Redesigning a nanobody against TusC

The target is the sulfurtransferase complex subunit TusC from Cellvibrionaceae: MNPKKIMVINTHAPYGKATARESLDAVLAASAYDQDLSLLFLGDAVFQLLQQQDTAALEAKSLSTALPVLPLYDVTAIYAQQSALDARGLTRADLVLDVECLENHQITALMDSQDILLSF

The starting binder is a nanobody of 122 residues: QVQLAESGGGLVQAGGSLRLSCAASGRTFNFDLMGWFRQAPGKERDFVAGIRRDNGKTYYADSVKGRFTITRDNYKNTLYLQMDSLKPEDTAVYYCKGVSFSSSTKRYPSVWGQGTLVTVSS

Co-folded model of the target and the binder:
């Protein structure tokens, strides 16, 4: 039996919004059902991946703790938009985990291959 | 095939300590990320701690940070969880898990242990 291909798409920065936490909760809930799960960070959402955030006002504590251990939840297909990183002056050394950085055409192809897209 | 076996669980008084072990057996294993989860009766399984093989970086749930210490012995292929200042809320079945990264796929093999019960009495 083939699992569904589900992509969780993050589009917002972690600051001042619960949207990143809702996305993480959805990922963790979906991971319990052995689905083919992917995570994509677009635009300002790449800030959710930052290694050394000194922002006590964010709910990033659970986000920054959970992202590096997502492979323990069997969540391993994690992607970031390369152009979003470039536009913000970020490199892979800035990120809390080893993500695959994709060009926009690769993102389009990847999204087209999914059965379900969940945007946050 | 690789199997994981937890040991070291038991009954302990609040404020006490236990050390859990997780030994890998079978063919040579090469887990890139290992960790501990726990499941209390009637609750969902919660992350406790994790450790990376390549750089030794550790990760802890907020509820155990400062009290629990995860370590790994690569020569013995054994994962440890030192649990200090135990509380009744730490009562759970503790599971270890290992994940092997693959450079050619995004579907990483993973293995669970069978679990070991920790009971902390007041």
């Amino acid at each position: 039996m083939n699992p569904k291909k589900i992509m969780v798409i993050n589009t917002h920065a972690p600051y001042g919004k619960a949207t990143a936490r809702e996305s993480l909760d959805a990922v963790l809930a979906a991971s319990a059902y052995d689905q083919d799960l992917s995570l994509l960070f677009l635009g300002d959402a790449v800030f959710q991946l930052l290694q050394q955030q000194d922002t006590a006002a964010l709910e990033a504590k659970s986000l920054s703790t959970a992202l590096p251990v997502l492979p323990l939840y069997d969540v391993t297909a994690i992607y970031a938009q390369q152009s979003a990183l470039d536009a913000r002056g970020l490199t892979r050394a800035d990120l809390v985990l080893d993500v695959e950085c994709l060009e926009n055409h690769q993102i389009t192809a990847l999204m087209d291959s999914q059965d379900i897209l969940l945007s946050f | 095939q690789v199997q994981l076996a937890e040991s070291g669980g038991g009954l302990v008084q609040a404020g006490g300590s236990l050390r859990l072990s997780c030994a890998a057996s079978g063919r040579t294993f090469n887990f890139d990320l290992m960790g501990w989860f726990r499941q209390a009766p009637g609750k969902e399984r919660d992350f406790v701690a994790g450790i990376r093989r390549d750089n030794g970086k550790t990760y802890y749930a907020d509820s155990v940070k400062g009290r629990f210490t995860i370590t790994r012995d690569n020569y013995k292929n054994t994962l440890y969880l030192q649990m200090d200042s135990l509380k009744p809320e730490d009562t759970a079945v503790y599971y270890c898990k290992g994940v092997s990264f693959s450079s050619s796929t995004k579907r990483y093999p993973s293995v669970w242990g069978q679990g070991t019960l920790v009971t902390v009495s007041s």

The starting site centres on a helical stretch of the target, where P68, V69, P71, L72 and Y73 offer a largely nonpolar surface. Nearby are the target's D74 and T76 in a loop and E100 on a strand. Residues are numbered sequentially along each chain, without an antibody numbering scheme.

Nothing here is measured in a lab: the structures and outcomes are all computational predictions. Each round is compared with the baseline, the best design up to that point.

Round 1. What happens with Y59D in CDR2 and S110W in CDR3?

Prediction: The pair is strongly deleterious. In the baseline, Y59 rests against the target's P68 and V69, and S110 hydrogen bonds to its D74. The variant cannot be placed reliably on the target. A charge beside nonpolar residues or a bulky ring in place of a small hydroxyl could each be responsible.

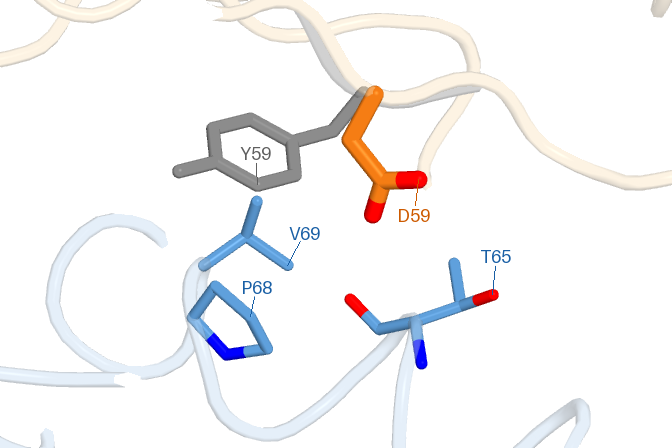
Y59D overlaid on the baseline pose near target T65, P68 and V69, with the old side chain gray, the new one orange and target residues blue. In every panel, a dashed line is a polar contact in that particular model; the text goes by what most predictions agree on, which may be fewer bonds.

Round 2. How does K106S in CDR3 fare?

Prediction: This substitution is neutral, and the baseline stays. K106 forms a salt bridge with target E100 and a backbone hydrogen bond to target T76. Serine only grazes T76, but the binder's Y108 picks up a backbone hydrogen bond to that residue, which may offset the loss.

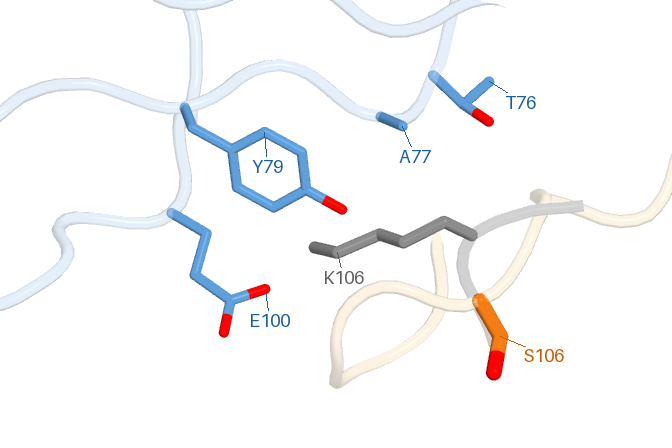
K106S beside target T76, A77, Y79 and E100.

Round 3. What about V99M and K106Y, both in CDR3?

Prediction: Together they are highly deleterious. The binder's V99 normally sits against target P71 and L72, while K106 reaches T76 and E100. No dependable pose emerges for the variant. Since serine is tolerated at 106, the lost salt bridge alone seems an unlikely cause, and crowding by either new side chain is possible.

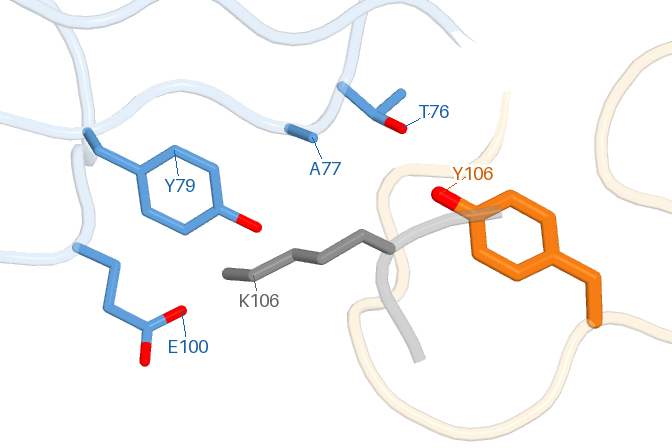
K106Y overlaid on the baseline pose near target T76, A77, Y79 and E100.

Round 4. What comes of K97P with S110A in CDR3?

Prediction: The effect is plainly deleterious. K97 lies against target L72, hydrogen bonds to its backbone and forms a salt bridge with target D74, which S110 also engages. Neither proline nor alanine can supply those polar side-chain contacts, and the variant's placement is uncertain. Proline might also distort the base of the loop.

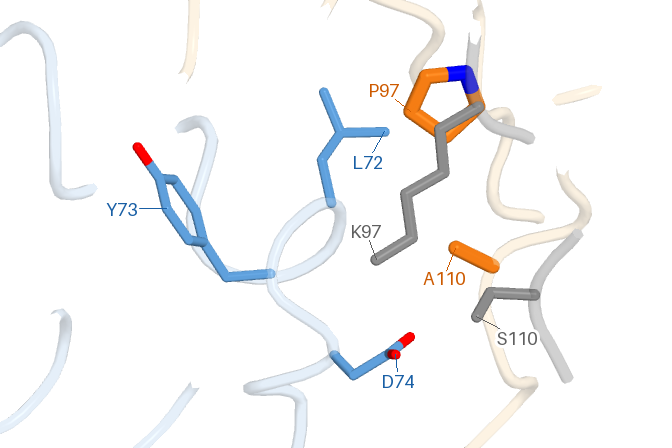
K97P and S110A near target L72, Y73 and D74.

Round 5. How does the design respond to F101W in CDR3?

Prediction: F101W is strongly beneficial and becomes the baseline. The pose shifts: where phenylalanine touches target P71, tryptophan lies against target D98 and V99. The larger ring may settle the binder against this second patch. In CDR2, R52 gains hydrogen bonds to the backbone of target P68 and V96.

The shift has apparent costs too. The binder's F37 loses contact with target Y73, S110 gives up its hydrogen bond to target D74, and D32 comes close to the similarly charged target D98.

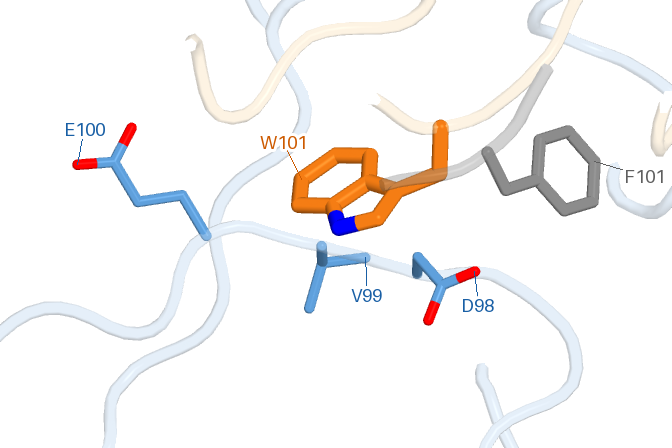
F101W near target D98, V99 and E100, with the old binder overlaid on the new pose.

Round 6. What does K97N do in CDR3?

Prediction: On its own, it is severely deleterious. K97 still holds target L72 and D74 in the shifted pose, whereas the asparagine variant finds no convincing arrangement. Asparagine is polar but short and uncharged, which suggests that this position needs lysine's reach, its positive charge or both.

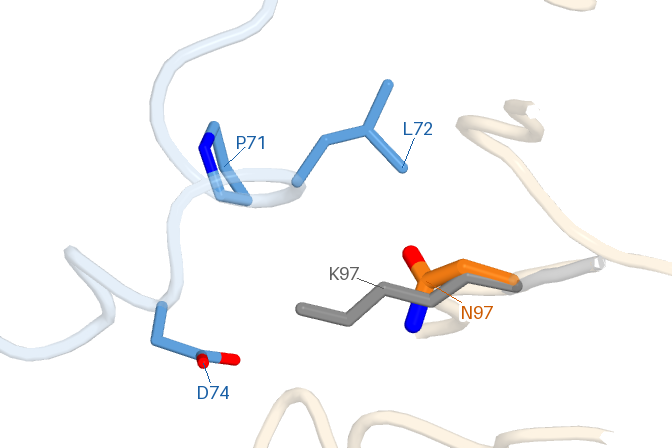
K97N overlaid on the baseline pose near target P71, L72 and D74.

Round 7. What follows from K106L and R107H in CDR3?

Prediction: The combination is strongly deleterious. K106 now lies against target E100, near the like charge of target R92, while leucine only brushes T76. R107 touches target A77, hydrogen bonds to Y79 and forms a salt bridge with E100, but histidine keeps no lasting contact.

Elsewhere, R52 loses its bond to target P68 and W101 slips off target V99, although D32 escapes the charge of D98. Losing both basic residues beside E100 is a plausible cause, but their separate effects are unknown.

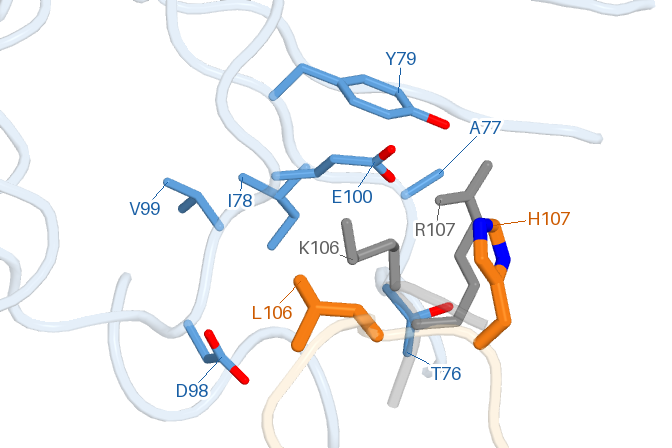
R107H and K106L near target T76 to Y79 and D98 to E100.

Round 8. Where does Y108F in CDR3 leave the design?

Prediction: This small change is highly deleterious. Y108 nestles against target P71, T76 and D98 and hydrogen bonds to the backbone of D98. Phenylalanine keeps the packing and adds target L97, but the hydrogen bond disappears. The two residues differ only by a hydroxyl, so that bond probably matters more than the extra nonpolar contact.

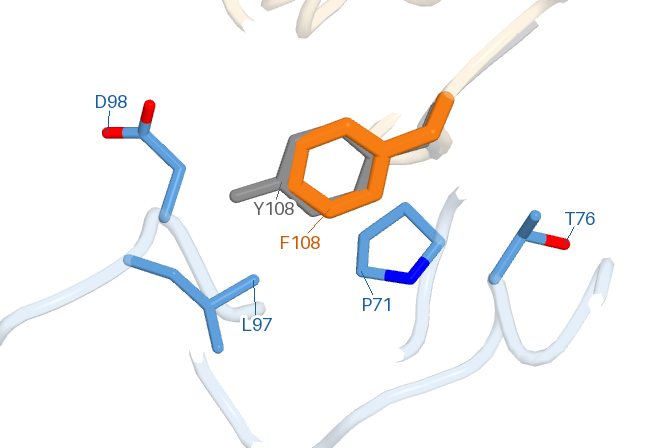
Y108F among target P71, T76, L97 and D98.

Round 9. What is the effect of G50F in CDR2 with S103E in CDR3?

Prediction: The pair is clearly beneficial, and both substitutions join the baseline. Glycine hardly reaches target L72, while F50 covers P68, V69 and L72, a natural surface for an aromatic ring. S103 has no consistent partner, while E103 forms a salt bridge with target R92, though it also approaches the acidic D98. Either substitution could account for the gain.

Neighbouring binder residues adjust. L33 moves from target V69 to P68, Y59 moves from P68 to A66, F47 gains contact with V69, and R52 loses its hydrogen bond to P68.

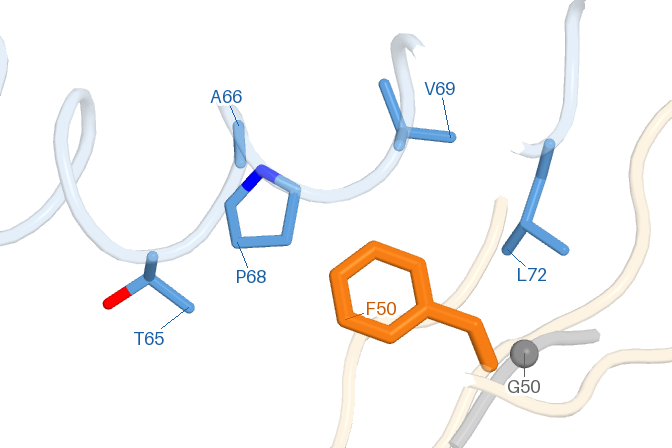
G50F beside target T65, A66, P68, V69 and L72.

Round 10. What happens with S104R in CDR3?

Prediction: The result is neutral, so the substitution is not kept. Neither serine nor arginine makes steady contact with the target, which probably explains why so large a change in size and charge makes little difference.

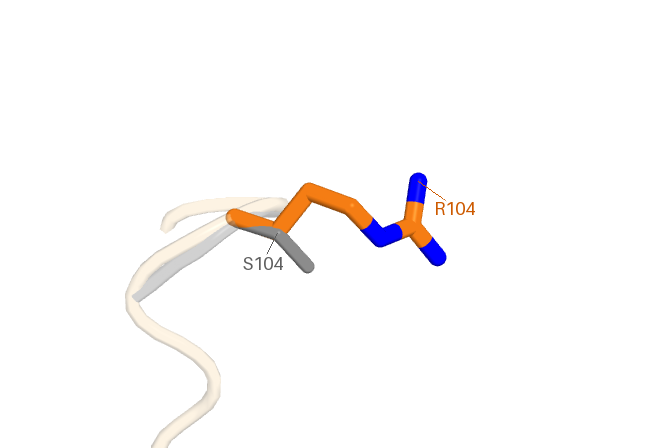
S104R, with no target residue close enough to be drawn.

Round 11. How do K97I and V99W in CDR3 fare?

Prediction: They are severely deleterious as a pair, leaving no reliable pose. Isoleucine cannot reproduce the bonds from K97 to target D74 and the L72 backbone. Tryptophan may also be too large for the spot that the binder's V99 fills against target P71 and L72. The result agrees with round 6, though it does not isolate either change.

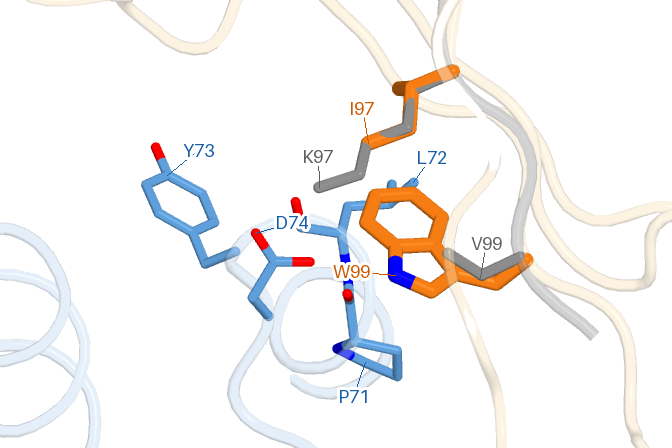
V99W and K97I overlaid on the baseline pose near target P71, L72, Y73 and D74.

Round 12. What about R52D in CDR2 with K106D in CDR3?

Prediction: A strongly deleterious effect follows, and the binder's position becomes uncertain. In this baseline, R52 only skims target P68 and V96, and K106 lies against target E100, near R92. Two charge reversals could bring repulsion from a surface that carries D98 and E100, but there is no trustworthy structure to confirm it.

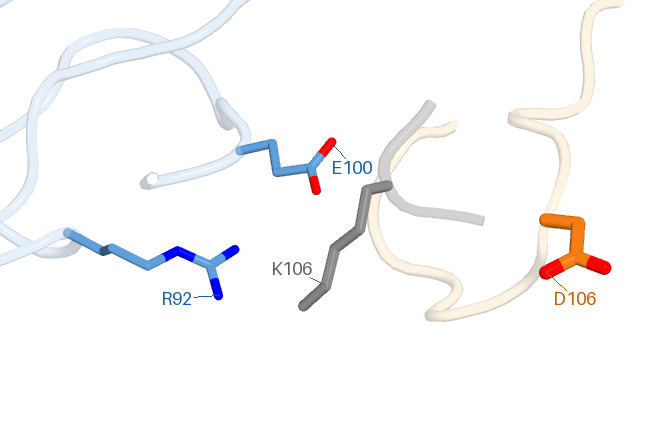
K106D overlaid on the baseline pose near target R92 and E100.

Round 13. What comes of Y108E and S110K in CDR3?

Prediction: This pair is highly deleterious. S110 by now makes only marginal contact with target D74, and lysine might seem a good partner for that acid. Glutamate at 108, however, removes the ring that lies on target P71 and T76 and could put a negative charge beside D98. The variant has no settled pose, so any contribution from lysine is hidden.

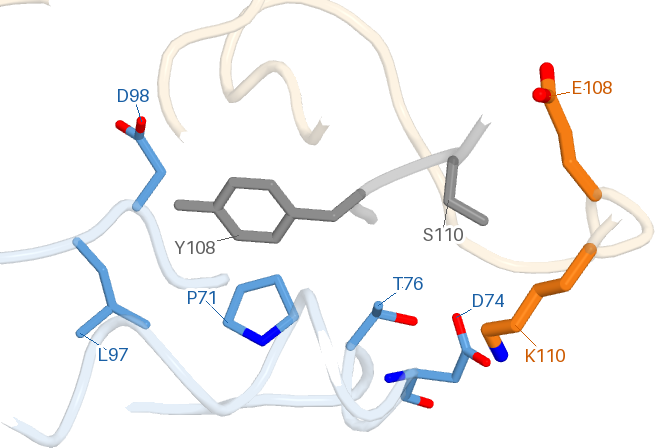
Y108E and S110K overlaid on the baseline pose near target P71, D74, T76, L97 and D98.

Round 14. How does the design respond to E103N and Y108N in CDR3?

Prediction: The outcome is strongly deleterious, with no credible placement on the target. Asparagine at 103 lacks the charge for a salt bridge with target R92. At 108 it can donate a hydrogen bond, but is probably too short to reach the backbone of target D98 while covering P71 and T76 as tyrosine does.

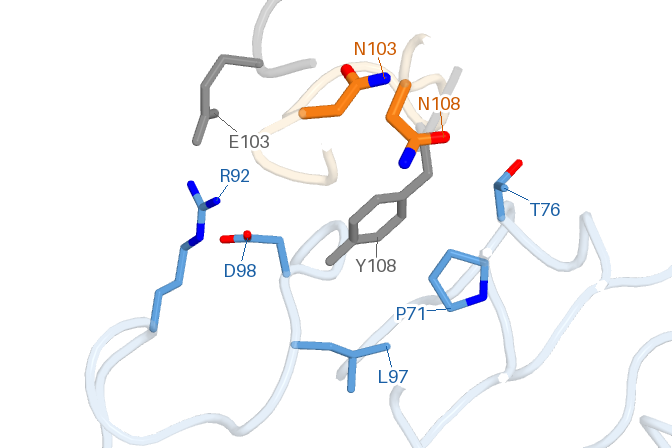
Y108N and E103N overlaid on the baseline pose near target P71, T76, R92, L97 and D98.

Round 15. What do R107E and Y108H do in CDR3?

Prediction: Combined, they are severely deleterious. R107 lies along target T76 and A77 and bonds to Y79 and E100, so glutamate would replace an attraction to E100 with a likely repulsion. Histidine keeps a ring at 108 but lacks tyrosine's reach toward the target's D98 backbone. These remain inferences, because the variant cannot be positioned with confidence.

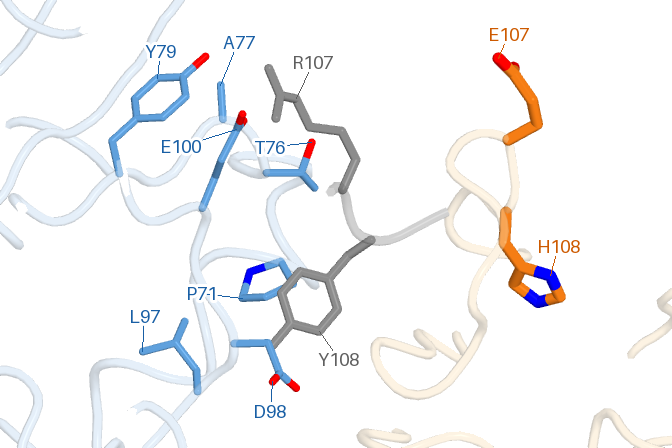
Y108H and R107E overlaid on the baseline pose near target P71, T76, A77, Y79, L97, D98 and E100.

Round 16. What is the effect of D32V in CDR1 with K57M in CDR2?

Prediction: The two are plainly beneficial together and enter the baseline. D32 sits near the negative charge of target D98, and valine removes that pairing without making a steady contact of its own. K57 barely reaches target Q52, whereas methionine rests on target T65. The binder's R107 also gains packing against target Y79. Less repulsion, better packing or both may explain the improvement.

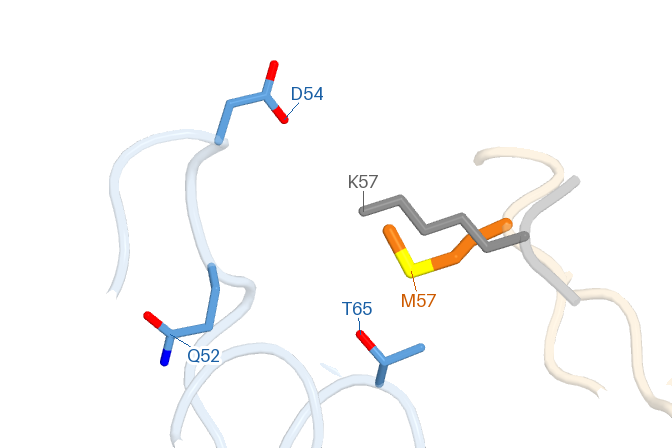
K57M near target Q52, D54 and T65.

Round 17. What follows from R52Q in CDR2 and S104R in CDR3?

Prediction: The pair is neutral, and the baseline is unchanged. R52 now hydrogen bonds to target Q51 and lies against V96. Glutamine instead touches target P68 and bonds to the backbone of V96, apparently an even trade. Position 104 again stays clear of the target. A positive charge at 52 therefore seems optional.

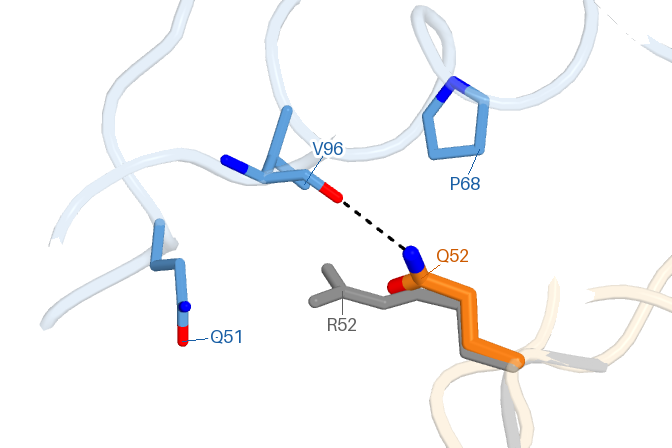
R52Q near target Q51, P68 and V96.

Round 18. How do R52T in CDR2 and W101R in CDR3 fare?

Prediction: They are strongly deleterious together. Threonine gives up the contacts of R52 with target Q51 and V96 and only grazes P68. Arginine at 101 lies against target D98, adding a salt bridge and a hydrogen bond to its backbone, but lacks tryptophan's contact with target V99.

The binder's M57 gains contact with target P68, yet E103 loses its salt bridge to target R92, and R107 loses both its salt bridge to E100 and its packing on Y79. The new bonds to D98 seem to come at the expense of the wider CDR3 network, though either substitution could be the cause.

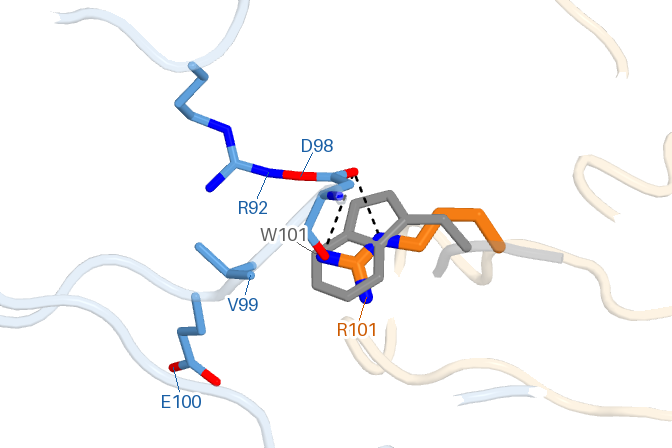
W101R near target R92, D98, V99 and E100.

The best design overall is the baseline from round 16, carrying D32V, G50F, K57M, F101W and S103E. It is predicted to be far better than the start, with a confidently modelled interface.

Its sequence is: QVQLAESGGGLVQAGGSLRLSCAASGRTFNFVLMGWFRQAPGKERDFVAFIRRDNGMTYYADSVKGRFTITRDNYKNTLYLQMDSLKPEDTAVYYCKGVSWSESTKRYPSVWGQGTLVTVSS

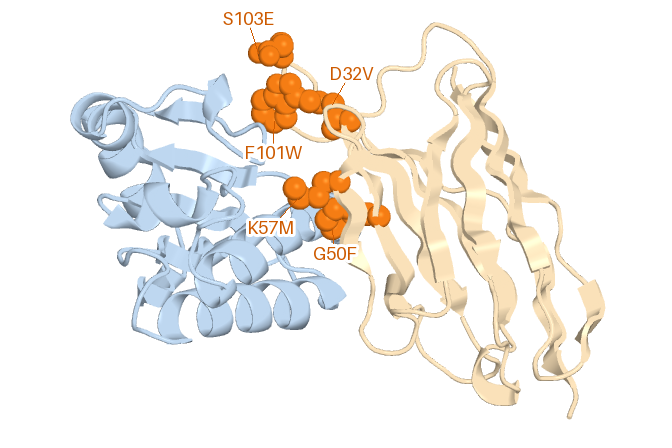
The final complex, with the target pale blue, the binder pale orange and the side chains that differ from the start as orange spheres.

So what does TusC want from a binder? The predictions favor nonpolar cover over the target's helical stretch from T65 to Y73. The binder supplies it with the aromatic F37, F47, F50 and Y59, supported by L33, M57 and a compact V99. They also favor tryptophan at binder position 101, lying against target D98 and V99, which is the only gain traced to a single substitution.

Around that packing, the predictions favor precise polar partners. Binder position 97 suits lysine, reaching target D74 and the L72 backbone, and position 108 suits tyrosine, with its hydrogen bond to the target's D98 backbone. Arginine at 107 facing target Y79 and E100, glutamate at 103 facing target R92 and an uncharged residue at 32 also fit, though these are only tested in pairs. Position 104 tolerates arginine, and 52 appears to accept either arginine or glutamine.

The clearest things to avoid are swapping K97 for a shorter, uncharged residue and removing the hydroxyl of Y108. With less certainty, the predictions also disfavor larger side chains at binder position 99, aspartate at 52 or 59, and acidic residues at 106 to 108, close to the target's own D98 and E100.